# A minibinder against a DUF1993 protein

The surface this binder covers is mostly helical, with patches of hydrophobic and acidic side chains and a loop near the end of the chain. It belongs to a DUF1993 domain-containing protein from Burkholderiales, and the 65-residue binder meets it with strands and loops.

Target: MSISLYRATIPVYLRGLTVMADYIRKARAHCEANAVDPVSILTAKLAPDMLDFTAQIQRVSDTAKFAVARLTGVESPKFDDDETTFDQLRDRIANTEAFIAGILEDRFDGAQSRQITLKFRTQQTTMDAVDYLFKFALPNFYFHVTTTHDLLRAQGVEVGKMDYLGPFEMQPV

Starting binder: MKKPVLYIRYYDSKGLVRYYVIFKDGKDYYLLDAQTGKMEKLDMNDKSYEELKELLIKAGAGVPV

The predicted pose of the binder on its target:
Amino acid sequence: MSISLYRATIPVYLRGLTVMADYIRKARAHCEANAVDPVSILTAKLAPDMLDFTAQIQRVSDTAKFAVARLTGVESPKFDDDETTFDQLRDRIANTEAFIAGILEDRFDGAQSRQITLKFRTQQTTMDAVDYLFKFALPNFYFHVTTTHDLLRAQGVEVGKMDYLGPFEMQPV
Amino acid sequence: MKKPVLYIRYYDSKGLVRYYVIFKDGKDYYLLDAQTGKMEKLDMNDKSYEELKELLIKAGAGVPV
């Protein structure tokens, strides 16, 4: 019995991208309600050596689309890292969602046997698709989602754990 | 070859999000449920698609890049 790489990838990334779209919406609403200059959130960092809010959104987009491209062999769209507004970041997330949502299930045919090589300056590592997904791709994606969440929280934006986890179908007990 | 032409993110009355993509292949249109990977052919032509697209974009749908 093998894991469906489609089910473990496409709806998972789409759910996380929806969370990011909601974070952008909430950040914008916070600025409007509190007369905060959007630049202060767009350039905010949790620590001096960490990427700012804008770059976190860009990395969430990149980590999602590159993971799907590596697993399927589909060419990833190129997005420049030139956003300076909440609207431009929202558009980047929407374009990432559109690319990912459009990947057909049969593009994962043969993905289980695919070897993925990651290069880091002068070093590289190679792993199978399942190891790549769970050791690198998903943790990397959610690192940036979580960092964005915490960044907004530190700026006083009203976000909580359930926003990060996304909606669940609830039933009375 | 099916080409994606419209991405739809839909929130139902329970707040659950659904993802759909409309594909075009020649004169034919298809609807992909991106949660399941299942696709079905739509009874639609270019005129009815453009009318639907306008309504869906006002409701928050996006055009794929």

All structures and binding changes here are computed, not measured. Each round mutates the best design so far and is compared with it, and mutations carry forward only where noted.

## Round 1

When glycine 37 to proline is applied, contact with the target is expected to weaken. The glycine only grazes target Tyr6 and Glu105, and the variant has no reliable pose. Proline may distort this strand.

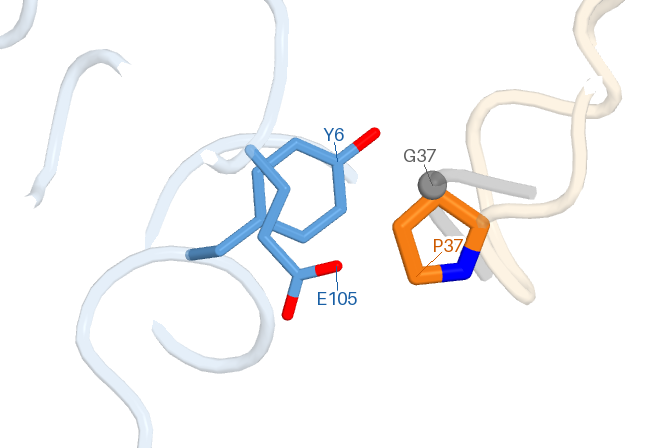
Glycine 37 to proline, overlaid on the earlier pose near Tyr6 and Glu105, with old side chains gray, new ones orange and target residues blue. In every panel, a dashed line is a polar contact in that particular model; only those that persist from model to model count as bonds in the text.

## Round 2

Given alanine 34 to serine and glutamine 35 to proline, the binder is predicted to bind worse. In this loop, alanine rests on target Ala101 and its backbone hydrogen-bonds to target Tyr6, while glutamine makes little contact. The variant cannot be placed confidently, and either mutation could be responsible.

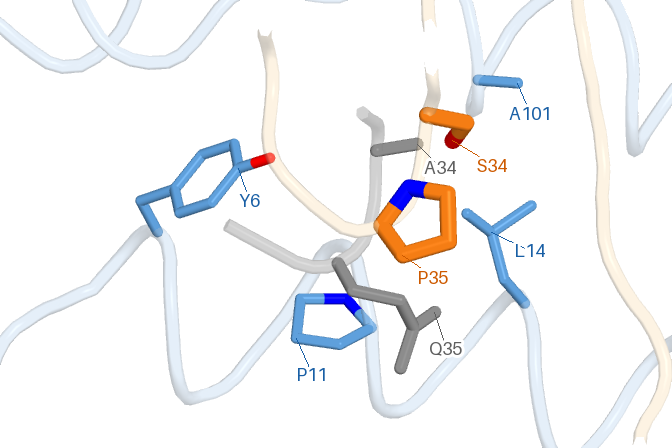
Alanine 34 to serine and glutamine 35 to proline, with target Tyr6, Pro11 and Ala101.

## Round 3

The form with phenylalanine 23 to methionine and alanine 34 to arginine is predicted to perform worse. The strand's phenylalanine lies against target Gly102 and Leu104. Losing that ring or crowding the alanine's site could matter, but the new pose is too uncertain to tell.

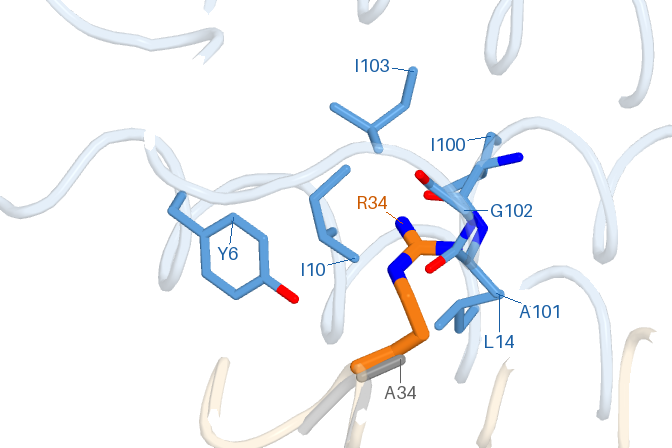
Alanine 34 to arginine, overlaid on the earlier pose near target Tyr6, Leu14 and Ala101.

## Round 4

With leucine 32 to lysine and glutamine 35 to glutamate, predicted binding strengthens greatly. Leucine, on a strand, leans on target Leu104. Lysine instead hydrogen-bonds to target Tyr6 and the backbone of Ala101 and Ile103, where carbonyls at a helix end would suit a positive charge. Glutamate stays peripheral, and binder Tyr7 gains a hydrogen bond to target Glu97. Lysine looks the likelier contributor, though it is not tested alone. Both mutations carry forward.

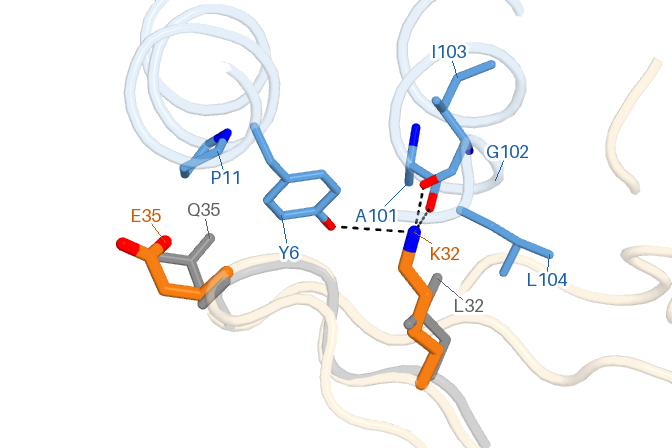
Leucine 32 to lysine and glutamine 35 to glutamate, with target Tyr6, Ala101, Ile103 and Leu104.

## Round 5

If the binder is given glutamate 35 to aspartate, it is expected to bind worse. Both acids merely brush target Tyr6 and Pro11, and binder Tyr19 even gains contact with target Glu97. The contacts do not explain the drop.

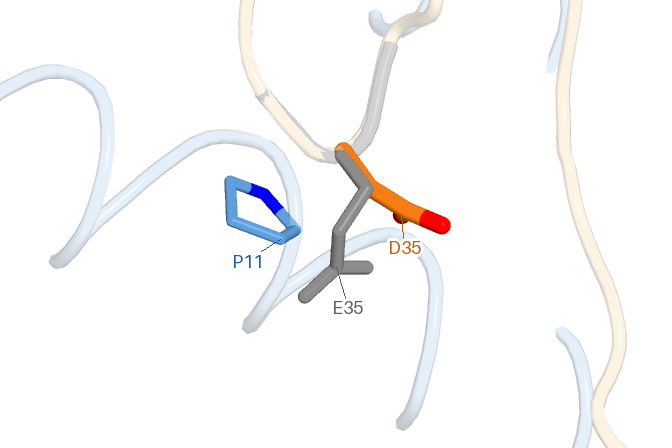
Glutamate 35 to aspartate, near target Pro11.

## Round 6

The form with lysine 14 to phenylalanine and glycine 37 to asparagine performs far worse in the prediction. Phenylalanine still touches target Glu169 but cannot make the loop lysine's salt bridge. Asparagine settles against target Tyr6 and hydrogen-bonds to Glu105. The lost charge pair may outweigh that gain, though the effects cannot be separated.

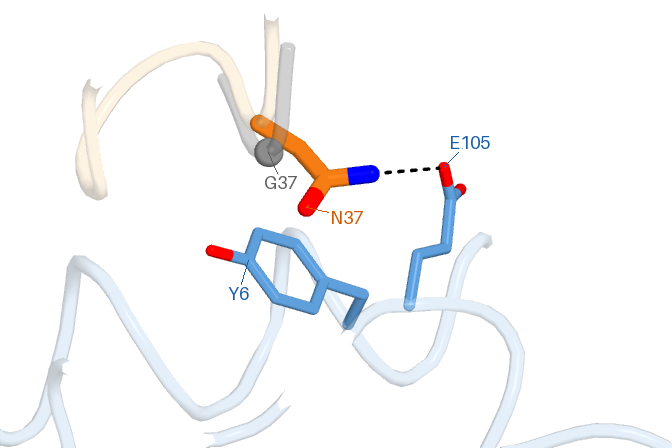
Glycine 37 to asparagine, with target Tyr6 and Glu105.

## Round 7

When tyrosine 19 to lysine and alanine 34 to valine are applied, modelled binding stays about the same. Lysine keeps the strand tyrosine's hydrogen bonds to target Thr18 and the Leu14 backbone, but not its packing on Leu14. Valine loses the backbone bond to target Tyr6. Gains elsewhere, including a salt bridge from binder Lys32 to target Glu105, may offset the losses.

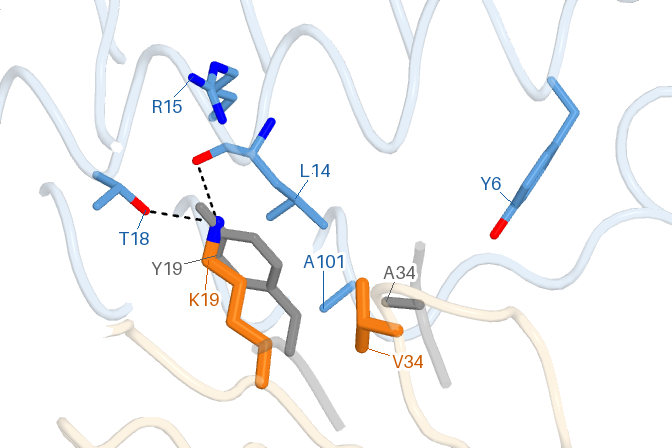
Tyrosine 19 to lysine and alanine 34 to valine, with target Tyr6, Leu14, Thr18 and Ala101.

## Round 8

Given glycine 37 to alanine and isoleucine 57 to leucine, the binder is predicted to bind better. Alanine's methyl group nestles against target Tyr6 and Glu105, plausibly filling a small gap. Position 57, in the binder's helix, has no lasting target contact either way, though it could act through the fold. Both mutations are kept.

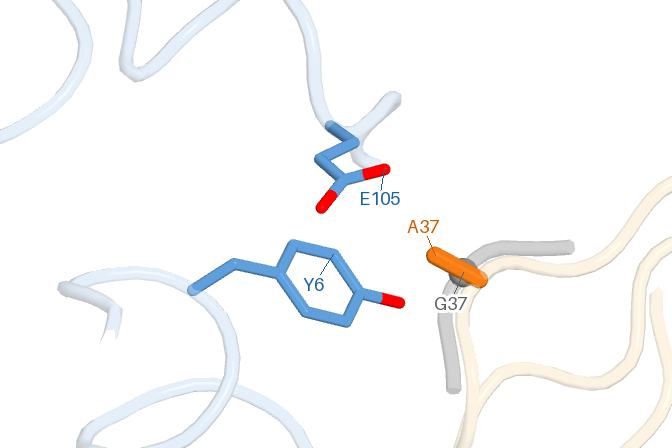
Glycine 37 to alanine, with target Tyr6 and Glu105.

## Round 9

The alanine 34 to serine form is predicted to perform far worse. Serine keeps alanine's contacts and adds a hydrogen bond to the target's Ala101 backbone. Farther away, binder Arg9 stops packing against target Glu97, and binder Tyr11 loses its bond to target Asp22. The substitution may shift how the binder sits.

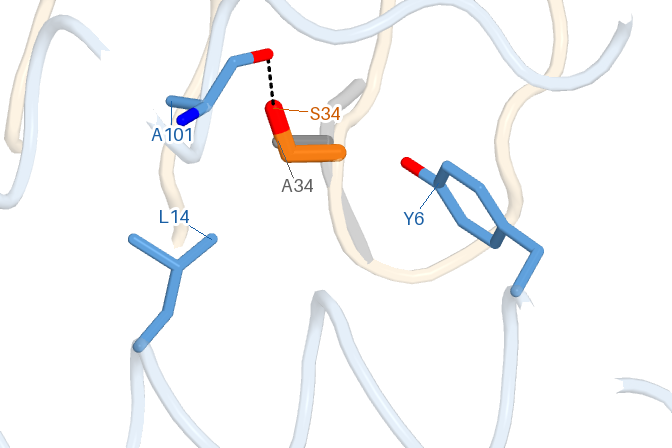
Alanine 34 to serine, with target Tyr6, Leu14 and Ala101.

## Round 10

With lysine 32 to proline, contact with the target is expected to weaken sharply. No dependable pose emerges. Proline cannot supply lysine's hydrogen bonds to target Tyr6, Ala101 and Ile103, and may also disrupt the strand.

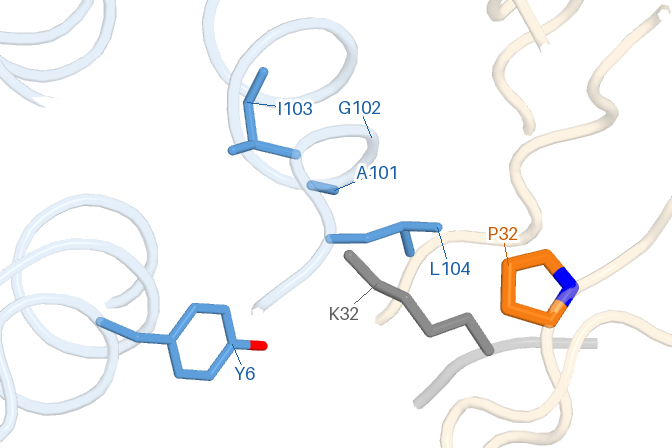
Lysine 32 to proline, with target Tyr6, Ala101 and Ile103.

## Round 11

If given tyrosine 19 to arginine and valine 21 to threonine, the binder is predicted to bind worse. Arginine still reaches target Leu14 and Thr18 but drops the Leu14 backbone bond. On the same strand, threonine trades valine's packing against target Ala101 and Gly102 for a hydrogen bond to the Ala101 backbone. That flat patch may prefer a nonpolar partner, but neither mutation is isolated.

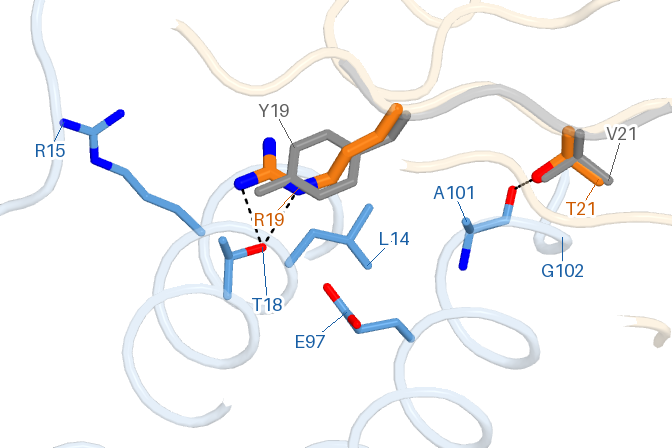
Tyrosine 19 to arginine and valine 21 to threonine, with target Leu14, Thr18, Ala101 and Gly102.

## Round 12

The form with tyrosine 7 to phenylalanine and alanine 37 to glycine is expected to perform far worse. Phenylalanine, on the first strand, still covers target Glu97, Ala98 and Ala101, but has no hydroxyl to bond with Glu97. Glycine gives up the snug fit against target Tyr6 and Glu105. Either loss could contribute.

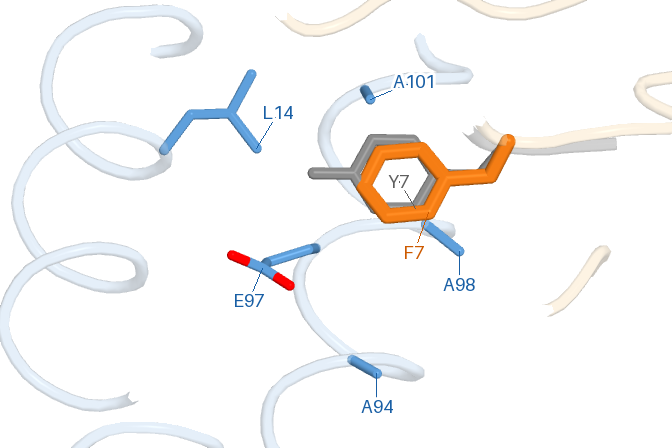
Tyrosine 7 to phenylalanine, with target Glu97, Ala98 and Ala101.

## Round 13

When alanine 37 to isoleucine is applied, computed binding weakens. Isoleucine also meets target Tyr6 and Glu105, but binder Tyr19 loses its hydrogen bonds to target Leu14 and Thr18. The extra bulk may nudge the sheet out of position.

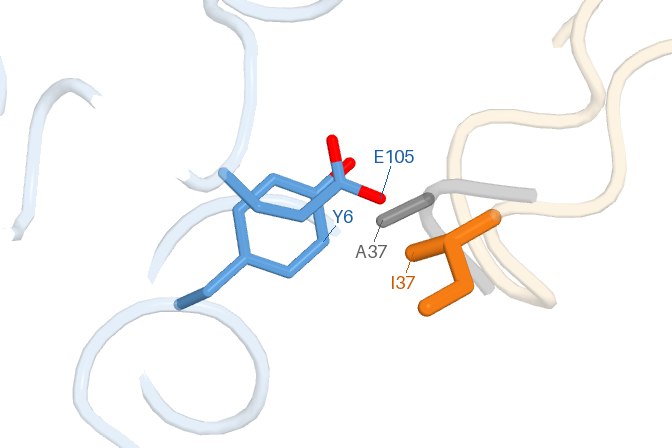
Alanine 37 to isoleucine, with target Tyr6 and Glu105.

## Round 14

Given alanine 37 to glycine and valine 63 to phenylalanine, the binder is expected to bind far worse. Glycine again loosens contact with target Tyr6 and Glu105. Valine, on the last strand, skims target Ala94, Asn95 and Ala98, while phenylalanine finds no stable partner. The echo of round 12 suggests that alanine matters, without proving it.

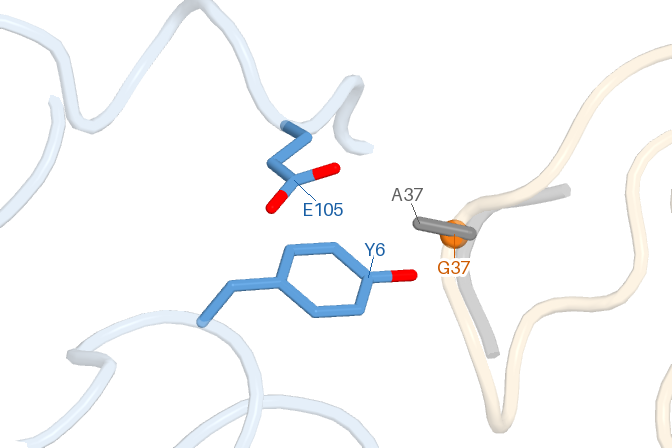
Alanine 37 to glycine, with target Tyr6 and Glu105.

## Round 15

The arginine 9 to alanine form performs far worse in the prediction. Arginine reaches from the first strand to form a salt bridge with target Glu97, and alanine is too short and uncharged to replace it. Binder Tyr11 also loses its bond to target Asp22. The charge pair appears to be an anchor.

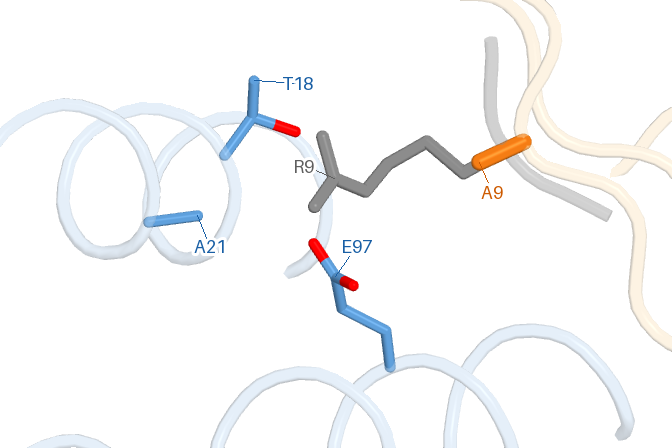
Arginine 9 to alanine, with target Thr18, Ala21 and Glu97.

## Round 16

With arginine 9 to threonine and alanine 34 to histidine, predicted binding weakens greatly. Threonine forfeits the salt bridge to target Glu97. Histidine presses against target Tyr6, Ile10, Leu14 and Ala101 and hydrogen-bonds to Tyr6 and the Ala101 backbone, while binder Lys32 loses its bonds to those same partners. Losing arginine could be enough to explain the result.

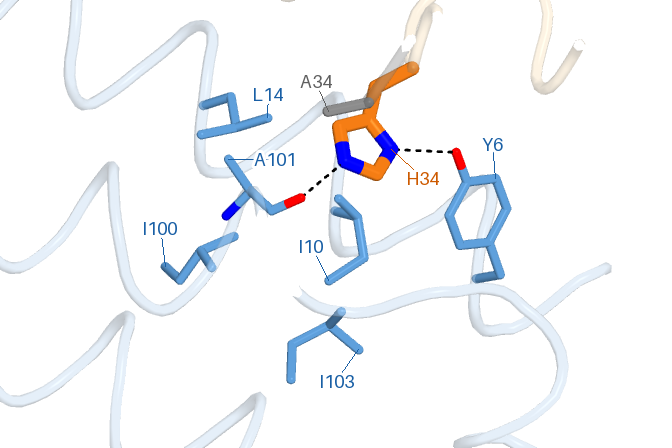
Alanine 34 to histidine, with target Tyr6, Ile10, Leu14 and Ala101.

## Round 17

If the binder is given valine 17 to proline, it is expected to bind better. Proline keeps valine's contact with target Thr18 and adds Pro167, while binder Tyr11 now also rests on Thr18. Near the start of a strand, the rigid ring may steady the backbone as well as fill space. The mutation carries forward.

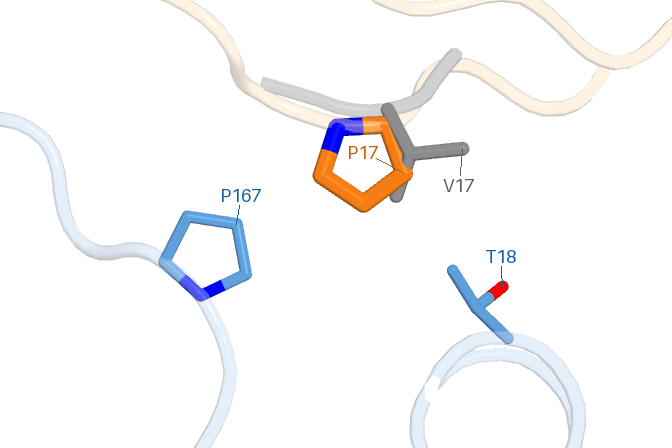
Valine 17 to proline, with target Thr18 and Pro167.

## Round 18

The tyrosine 19 to histidine form is predicted to perform on a par with the best design so far. Histidine retains packing against target Leu14 and the hydrogen bond to Thr18, which may suffice. The bond to the Leu14 backbone disappears, as does binder Tyr7's bond to target Glu97.

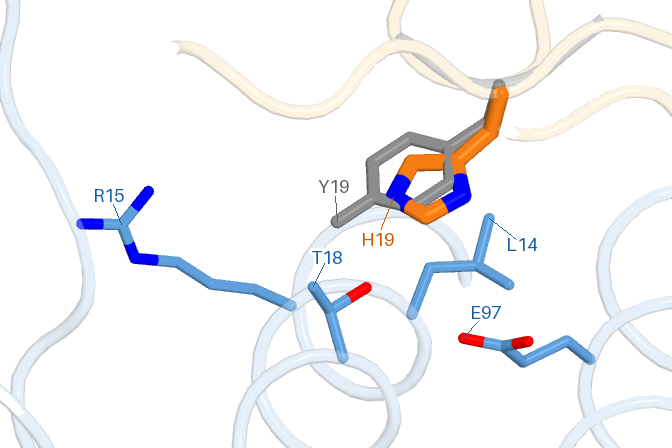
Tyrosine 19 to histidine, with target Leu14 and Thr18.

## Round 19

When leucine 16 to isoleucine and phenylalanine 23 to alanine are applied, modelled binding weakens greatly. At position 16, both strand residues lie against target Pro167, Phe168 and Glu169. Alanine, however, cannot reach target Gly102 and Leu104. The missing ring is the likelier cause, though the mutations come together.

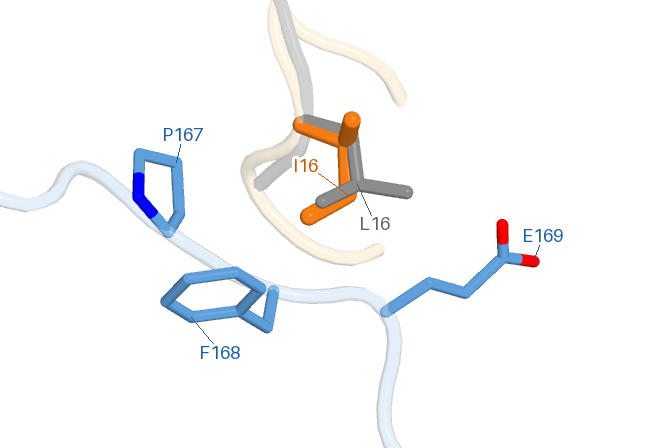
Leucine 16 to isoleucine, with target Pro167, Phe168 and Glu169.

## What this target wants

The best design comes from round 17 and carries Pro17, Lys32, Glu35, Ala37 and Leu57. It has a confidently modelled interface and is predicted to bind far better than the start.

Final binder: MKKPVLYIRYYDSKGLPRYYVIFKDGKDYYLKDAETAKMEKLDMNDKSYEELKELLLKAGAGVPV

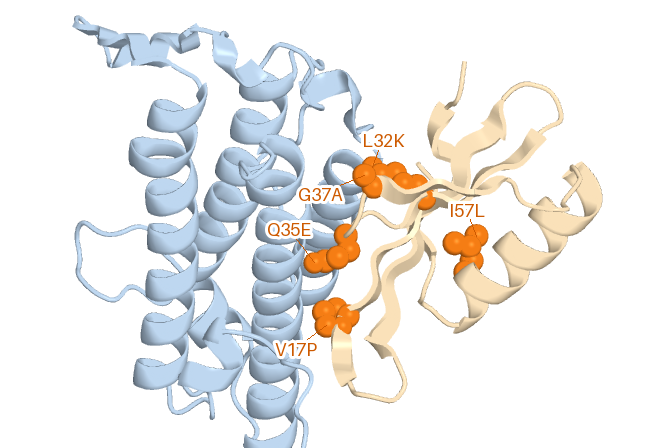
The final complex, with the target pale blue, the binder pale orange and side chains that differ from the start as orange spheres.

The predictions favor positive side chains at binder positions 9 and 14, facing target Glu97 and Glu169, and lysine at 32, reaching target Tyr6 and the backbone around Ala101. Nonpolar packing comes from binder Tyr7, Val21 and Phe23 along the target's Glu97 to Leu104 stretch, and from binder Leu16 and Pro17 beside target Pro167. Binder position 19 is more forgiving: tyrosine and histidine both cover target Leu14 and hydrogen-bond to Thr18.

Near target Tyr6, the predictions favor alanine at binder positions 34 and 37, and glutamate over aspartate at 35. They argue against serine at 34, bulk at 37, proline at 32 or 37, and shortening Arg9. An added hydrogen bond is no guarantee of better predicted binding when established contacts are lost alongside it.